# Mutations in a minibinder against an HPt domain-containing protein

The target is an HPt domain-containing protein from Pelotomaculum.

Target sequence: MVEGVNIDFFDVVIEAFLLEMPSRLESLRSALARGDAAAVRAQAQSMKSGGVFIGIGRFAGLCRELEALALTGDTAGAGGLVSEIEAEYARVEQDLWRRLGR

Starting binder sequence: MSSKEEIKEELLRIIRKEGREFFRKALEIANKIDGLTEDDIEALKEFANTVFKVAEKKIDEILEQ

The structures and binding effects described here, however plausible, are computed predictions and have not been measured.

## T37Q

Each variant is built on and compared with the template, the best design so far, which is initially the starting binder. T37, in the loop between the binder's two helices, only grazes target Q45. The predicted verdict on T37Q is an equivalent binder.

The glutamine finds no lasting partner, while binder D39 picks up a hydrogen bond to target Q45. This loop position seems to contribute little, and the template keeps T37.

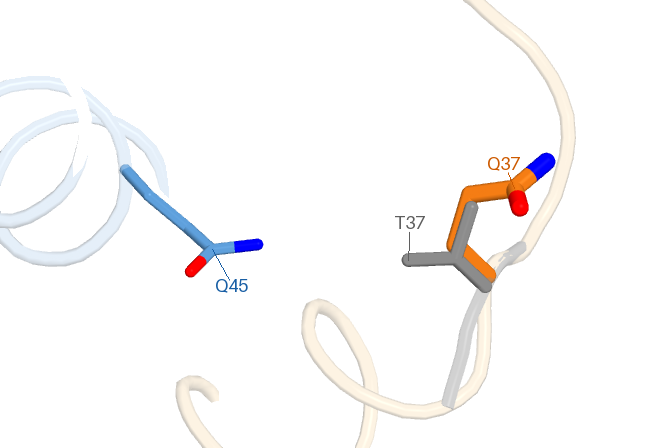
T37Q beside target Q45, with the old side chain in gray, the new one in orange and target residues in blue. The close-ups each come from a single predicted structure, whose polar contacts are dashed; the text follows the consensus of the predictions, so the two can differ.

## L44E

Binder L44, on helix 2, rests against target S49. The model says L44E weakens the interface.

The glutamate lies against target F53 instead. Contacts shift elsewhere too: helix 1 gains some with target I7, F9 and F53 but loses others with V2, E3 and R64. A carboxylate is costly to strip of water, and an aromatic ring probably offers little in return. L44 stays.

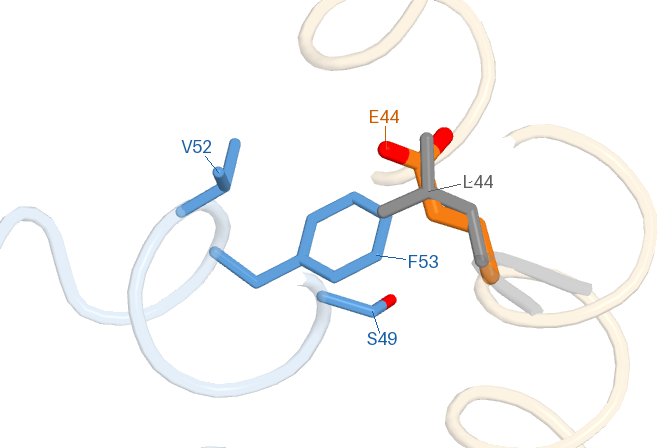
L44E with target S49, V52 and F53.

## E18A

On helix 1, binder E18 lies against target F9. With E18A, the binder is predicted to hold the target far more loosely.

Alanine still touches F9, but binder I7 loses target E3, V51 loses target A16, and T50 loses its hydrogen bond to target E20. A long side chain may cover F9 in a way a methyl group cannot, although the contacts do not fully explain so large a drop. The mutation is discarded.

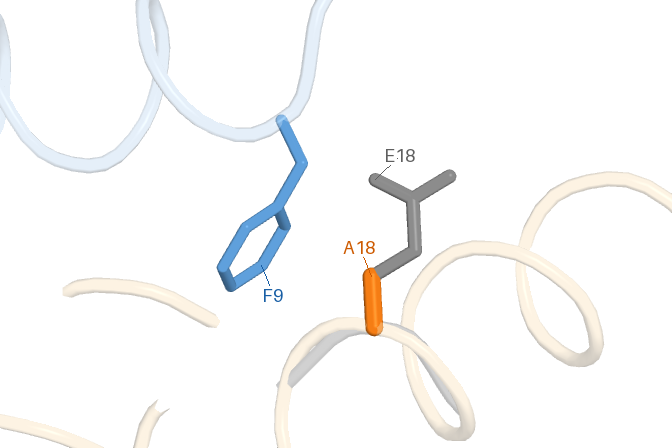
E18A with target F9.

## L44D and I59L

Both mutations are on helix 2, where binder L44 meets target S49 and I59 meets target I7. I'd call the pair a loser for predicted binding.

D44 hydrogen-bonds to target S49 and touches F53, while L59 keeps the I7 contact. Binder E46 gains a salt bridge to target R24, but helix 1 loses contacts with target V2, E3 and F9. The two mutations cannot be separated, though the L44E result suggests that an acid beside F53 is again the problem. Neither is kept.

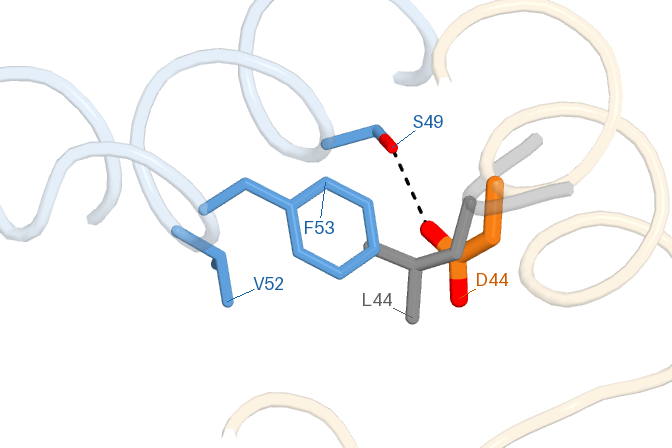
L44D with target S49, V52 and F53.

## I33L

Binder I33, at the end of helix 1, contacts target R64. The I33L variant's engagement with the target is predicted to intensify.

Leucine keeps R64 and also reaches target K48 and A60. Because it branches farther from the backbone than isoleucine, it may fit better against the alanine and the hydrocarbon stems of the two basic residues. It also tends to favor a helix. I33L enters the template.

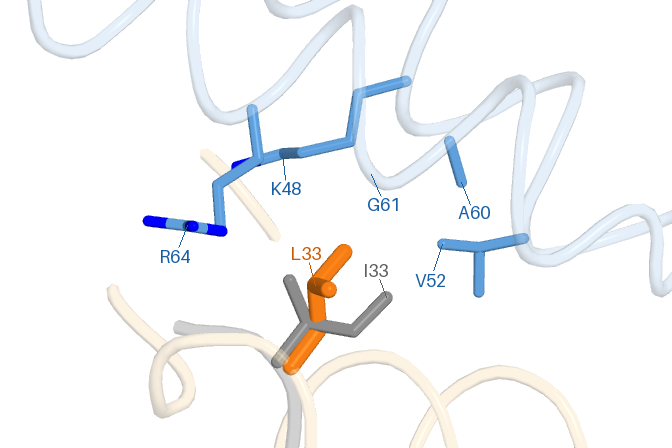
I33L with target K48, V52, A60, G61 and R64.

## V51I

Binder V51, in the middle of helix 2, sits in a hydrophobic patch formed by target F9, V13, A16 and F53. The computed verdict on V51I is a binder on a par with the template.

Isoleucine keeps three of these partners and gives up A16. Elsewhere, binder L44 adds contacts with target S49 and F53, and D39 pairs with target R41. Valine apparently fills the patch well enough already, and it stays.

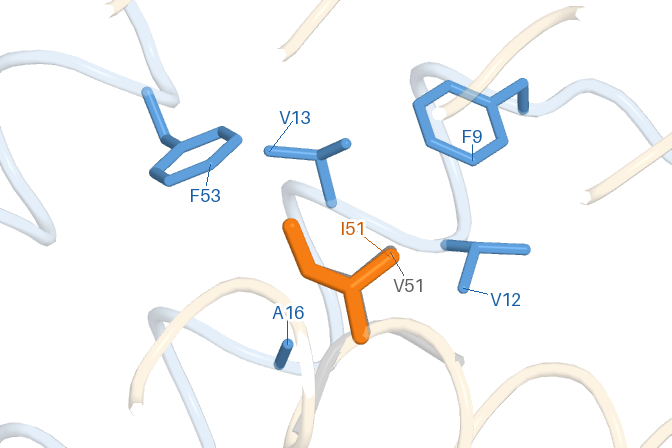
V51I with target F9, V12, V13, A16 and F53.

## F22T

In the template, binder F22 on helix 1 touches target F9, F10, V13 and F53. The model says F22T strengthens the interface.

Threonine retains only F9 and F53. Binder D39 gains a salt bridge to target R41, and I62 loses target V5. The contacts alone do not explain the gain. Possibly the large ring crowds the target's phenylalanines, and a compact side chain lets the surfaces settle together. F22T is carried forward.

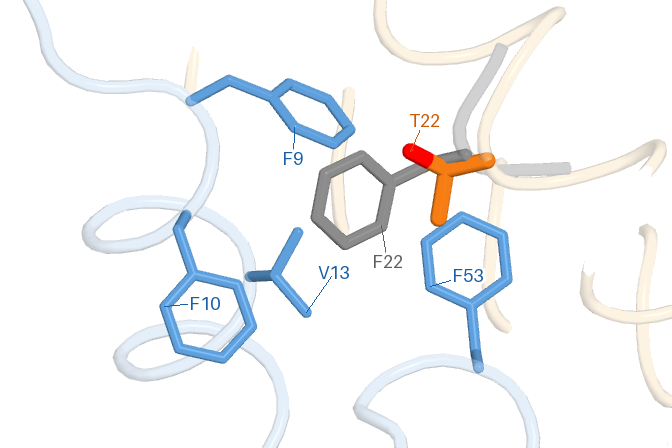
F22T with target F9, F10, V13 and F53.

## E18K

This mutation reverses the charge of binder E18, which still lies against target F9. E18K is predicted to bind about as tightly as the template.

Lysine keeps the F9 contact. Binder I62 replaces I15 against target I7, and the salt bridge from D39 to target R41 disappears. Taken with E18A, this suggests that length matters more than charge here, since glutamate and lysine both offer the ring a hydrocarbon stem. The template keeps E18.

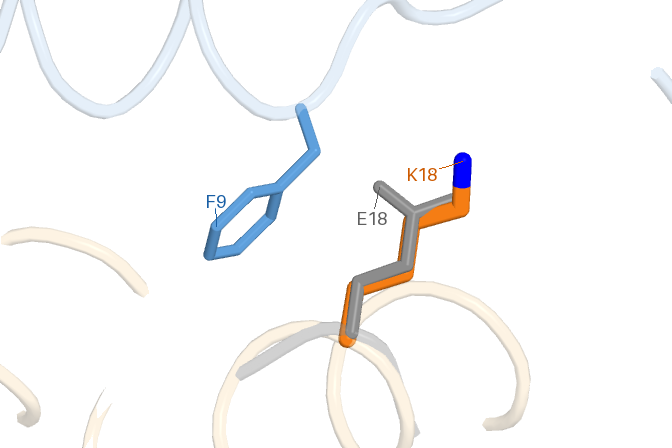
E18K with target F9.

## T50L

Binder T50, on helix 2, touches target A16 and hydrogen-bonds to target E20. I'd call T50L neutral for predicted binding.

Leucine contacts both residues but cannot make the hydrogen bond, and binder D39 again lets go of target R41. Added nonpolar contact may offset the lost bond, or the bond may be worth little to begin with. T50 remains.

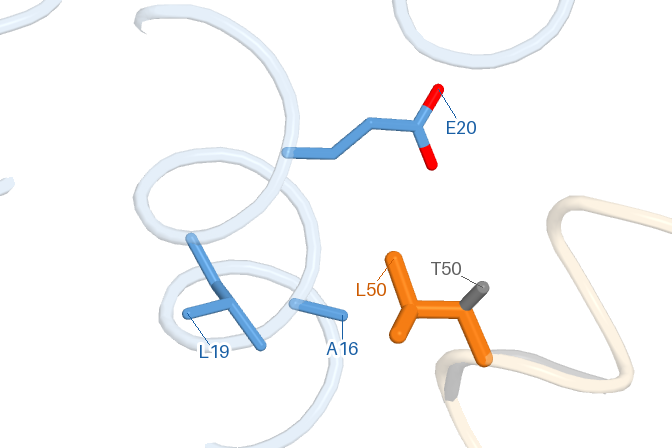
T50L with target A16, L19 and E20.

## A43S

Early in helix 2, binder A43 brushes target Q45 and S49. The A43S variant's modelled engagement with the target remains steady.

The new hydroxyl hydrogen-bonds to the backbone of target Q45 and to S49, while binder T50 loses target A16. These bonds probably just replace ones the same groups would make with water. The serine is not adopted.

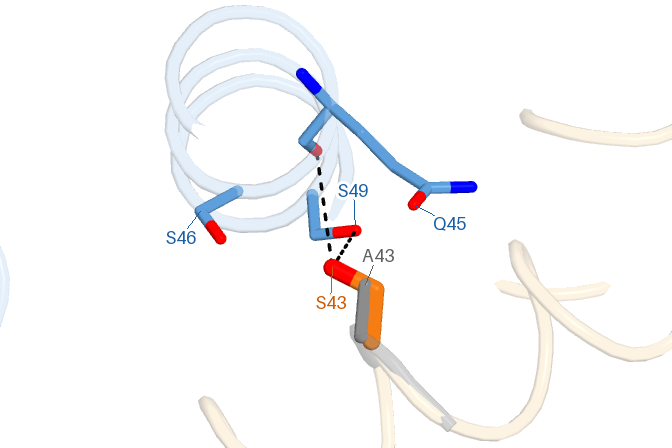
A43S with target Q45, S46 and S49.

## A26G and L63Q

Binder A26, on helix 1, sits against target F53, and L63, near the end of helix 2, lightly touches target V5. The predicted verdict on the pair is a severely impaired binder.

The variant cannot be placed reliably on the target, so there are no new contacts to read. Glycine may loosen helix 1 beside F53, and glutamine removes a hydrophobic side chain that may help hold the helices together. Either or both could be responsible, and both are dropped.

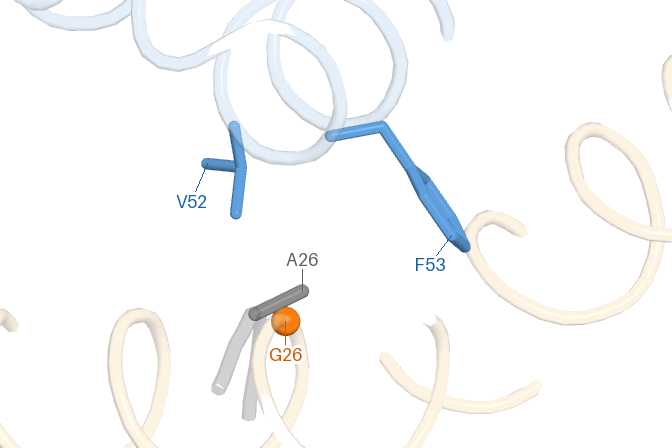
A26G with target V52 and F53.

## A43K and F47K

Both positions lie on helix 2. Binder A43 skims target Q45 and S49, while F47 nestles among target A16, F17, E20, G50 and F53. The model says the two lysines greatly weaken the interface.

No trustworthy bound arrangement emerges. F47K is the likelier cause, since it replaces a ring in a largely nonpolar pocket with a flexible, charged chain. Neither mutation is tested alone, however, so A43K may share the blame. The template is unchanged.

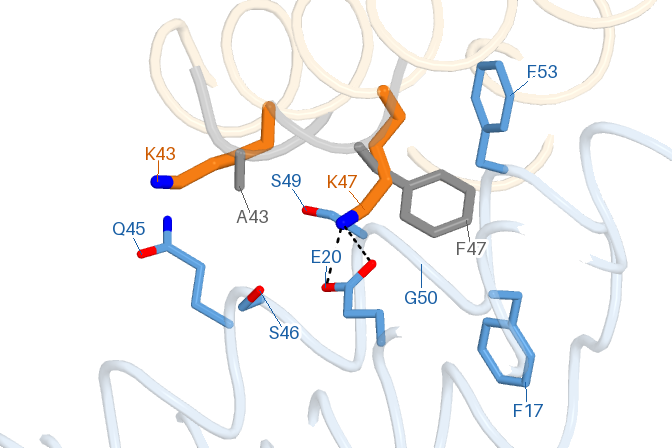
F47K and A43K with target F17, E20, Q45, S46, S49, G50 and F53.

## A30I and A55G

Binder A30, on helix 1, only just reaches target V52, and A55, on helix 2, rests on target V12. With both mutations, the binder is predicted to hold the target more tightly.

I30 now sits properly against V52, while G55 only grazes target I7 and V12. Binder D34 switches its salt bridge from target K48 to R64, and E46 gains one with target R24. Binder A26 loses target F53, and L33 loses target K48. Isoleucine plausibly fills a gap beside V52, and glycine may let helix 2 settle differently, but the gain can only be credited to the pair. Both join the template.

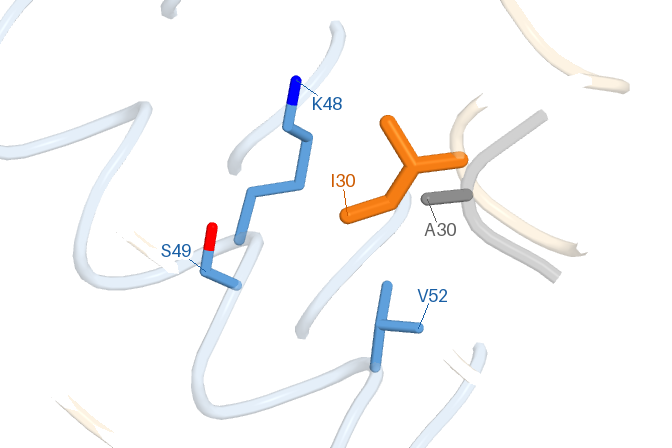
A30I with target K48, S49 and V52.

## E18K and A43N

In the updated template, binder E18 contacts target F9 and A43 contacts target Q45. I'd call this combination a draw for predicted binding.

K18 holds F9, and N43 touches target S46 as well as Q45. Binder D39 loses its salt bridge to target R41, and D40 its hydrogen bond to Q45. Like serine before it, asparagine seems to be tolerated on this polar surface without adding much. Neither mutation is retained.

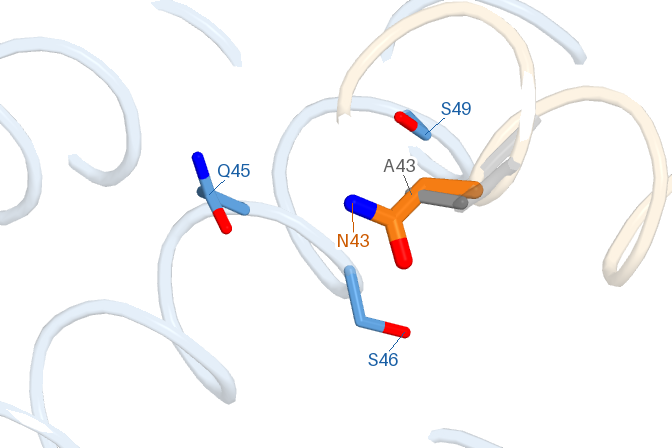
A43N with target Q45, S46 and S49.

## E18K and D39Q

Here the change at binder E18, against target F9, accompanies one at D39, which starts helix 2 and forms a salt bridge with target R41. The variant's engagement with the target is expected to stay about the same.

K18 again keeps F9, while Q39 gives up R41 and makes only slight contact with target Q45. The salt bridge has come and gone in other variants with little effect, so it is probably dispensable. E18 and D39 stay.

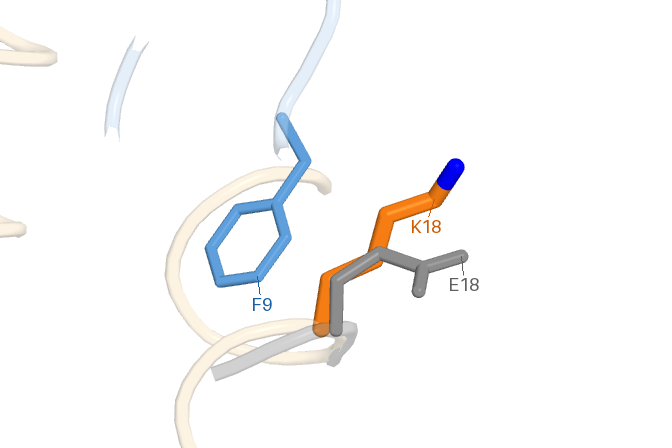
E18K with target F9.

## A48K

Binder A48, on helix 2, touches target F53. The computed verdict on A48K is an equivalent binder.

Lysine keeps that contact, and nothing else changes notably. Its stem can presumably lie by the ring while its charged tip reaches water. The template keeps the alanine.

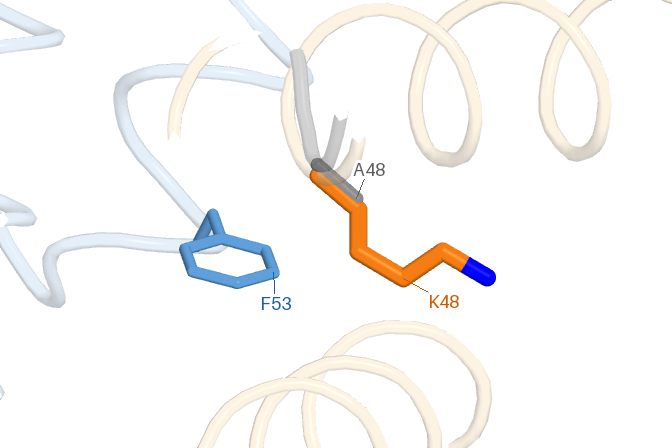
A48K with target F53.

## G19A

Binder G19, on helix 1, makes glancing contact with target F9 and F53. The model says G19A leaves the interface about as strong as before.

The added methyl group settles against F9. There appears to be room for it, but neither this contact nor alanine's greater preference for helices yields a clear benefit. G19 remains.

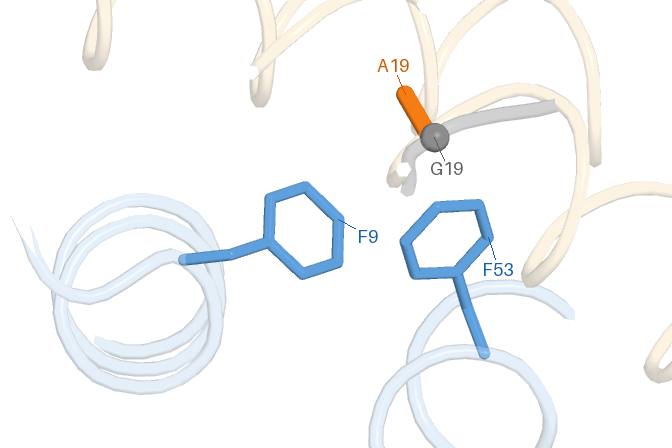
G19A with target F9 and F53.

## The best design and what the target favors

The best design overall carries F22T, A30I, I33L and A55G. Its interface is modelled with confidence, and it is predicted to bind far better than the starting binder.

Final binder sequence: MSSKEEIKEELLRIIRKEGRETFRKALEIINKLDGLTEDDIEALKEFANTVFKVGEKKIDEILEQ

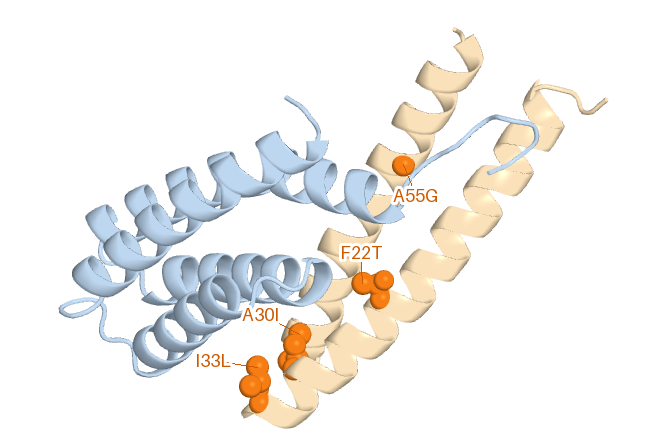
The whole final complex, with the target in pale blue, the binder in pale orange and side chains that differ from the start as orange spheres.

The predictions favor a closely fitted, mostly nonpolar interface around target F9 and F53. Binder F47 occupies the pocket formed by target A16, F17, E20, G50 and F53, while valine or isoleucine at 51 covers target F9, V13 and F53. Against the same two rings, threonine at binder position 22 does better than phenylalanine. Position 18 appears to need a long side chain, of either charge, beside target F9.

Farther along helix 1, the predictions favor leucine at 33 by target R64, and isoleucine at 30 against target V52, the latter tested only with glycine at 55. Binder I7, L11, I15, I59 and L63 cover the target's N-terminal V2, V5 and I7, though none is tested alone.

Polar contacts offer less to gain. New hydrogen bonds from binder position 43 bring no predicted benefit, and those from T50 and the salt bridge from D39 can be given up at little apparent cost. The changes to avoid are an acid in place of L44, alanine at 18, and the combinations A26G with L63Q and A43K with F47K.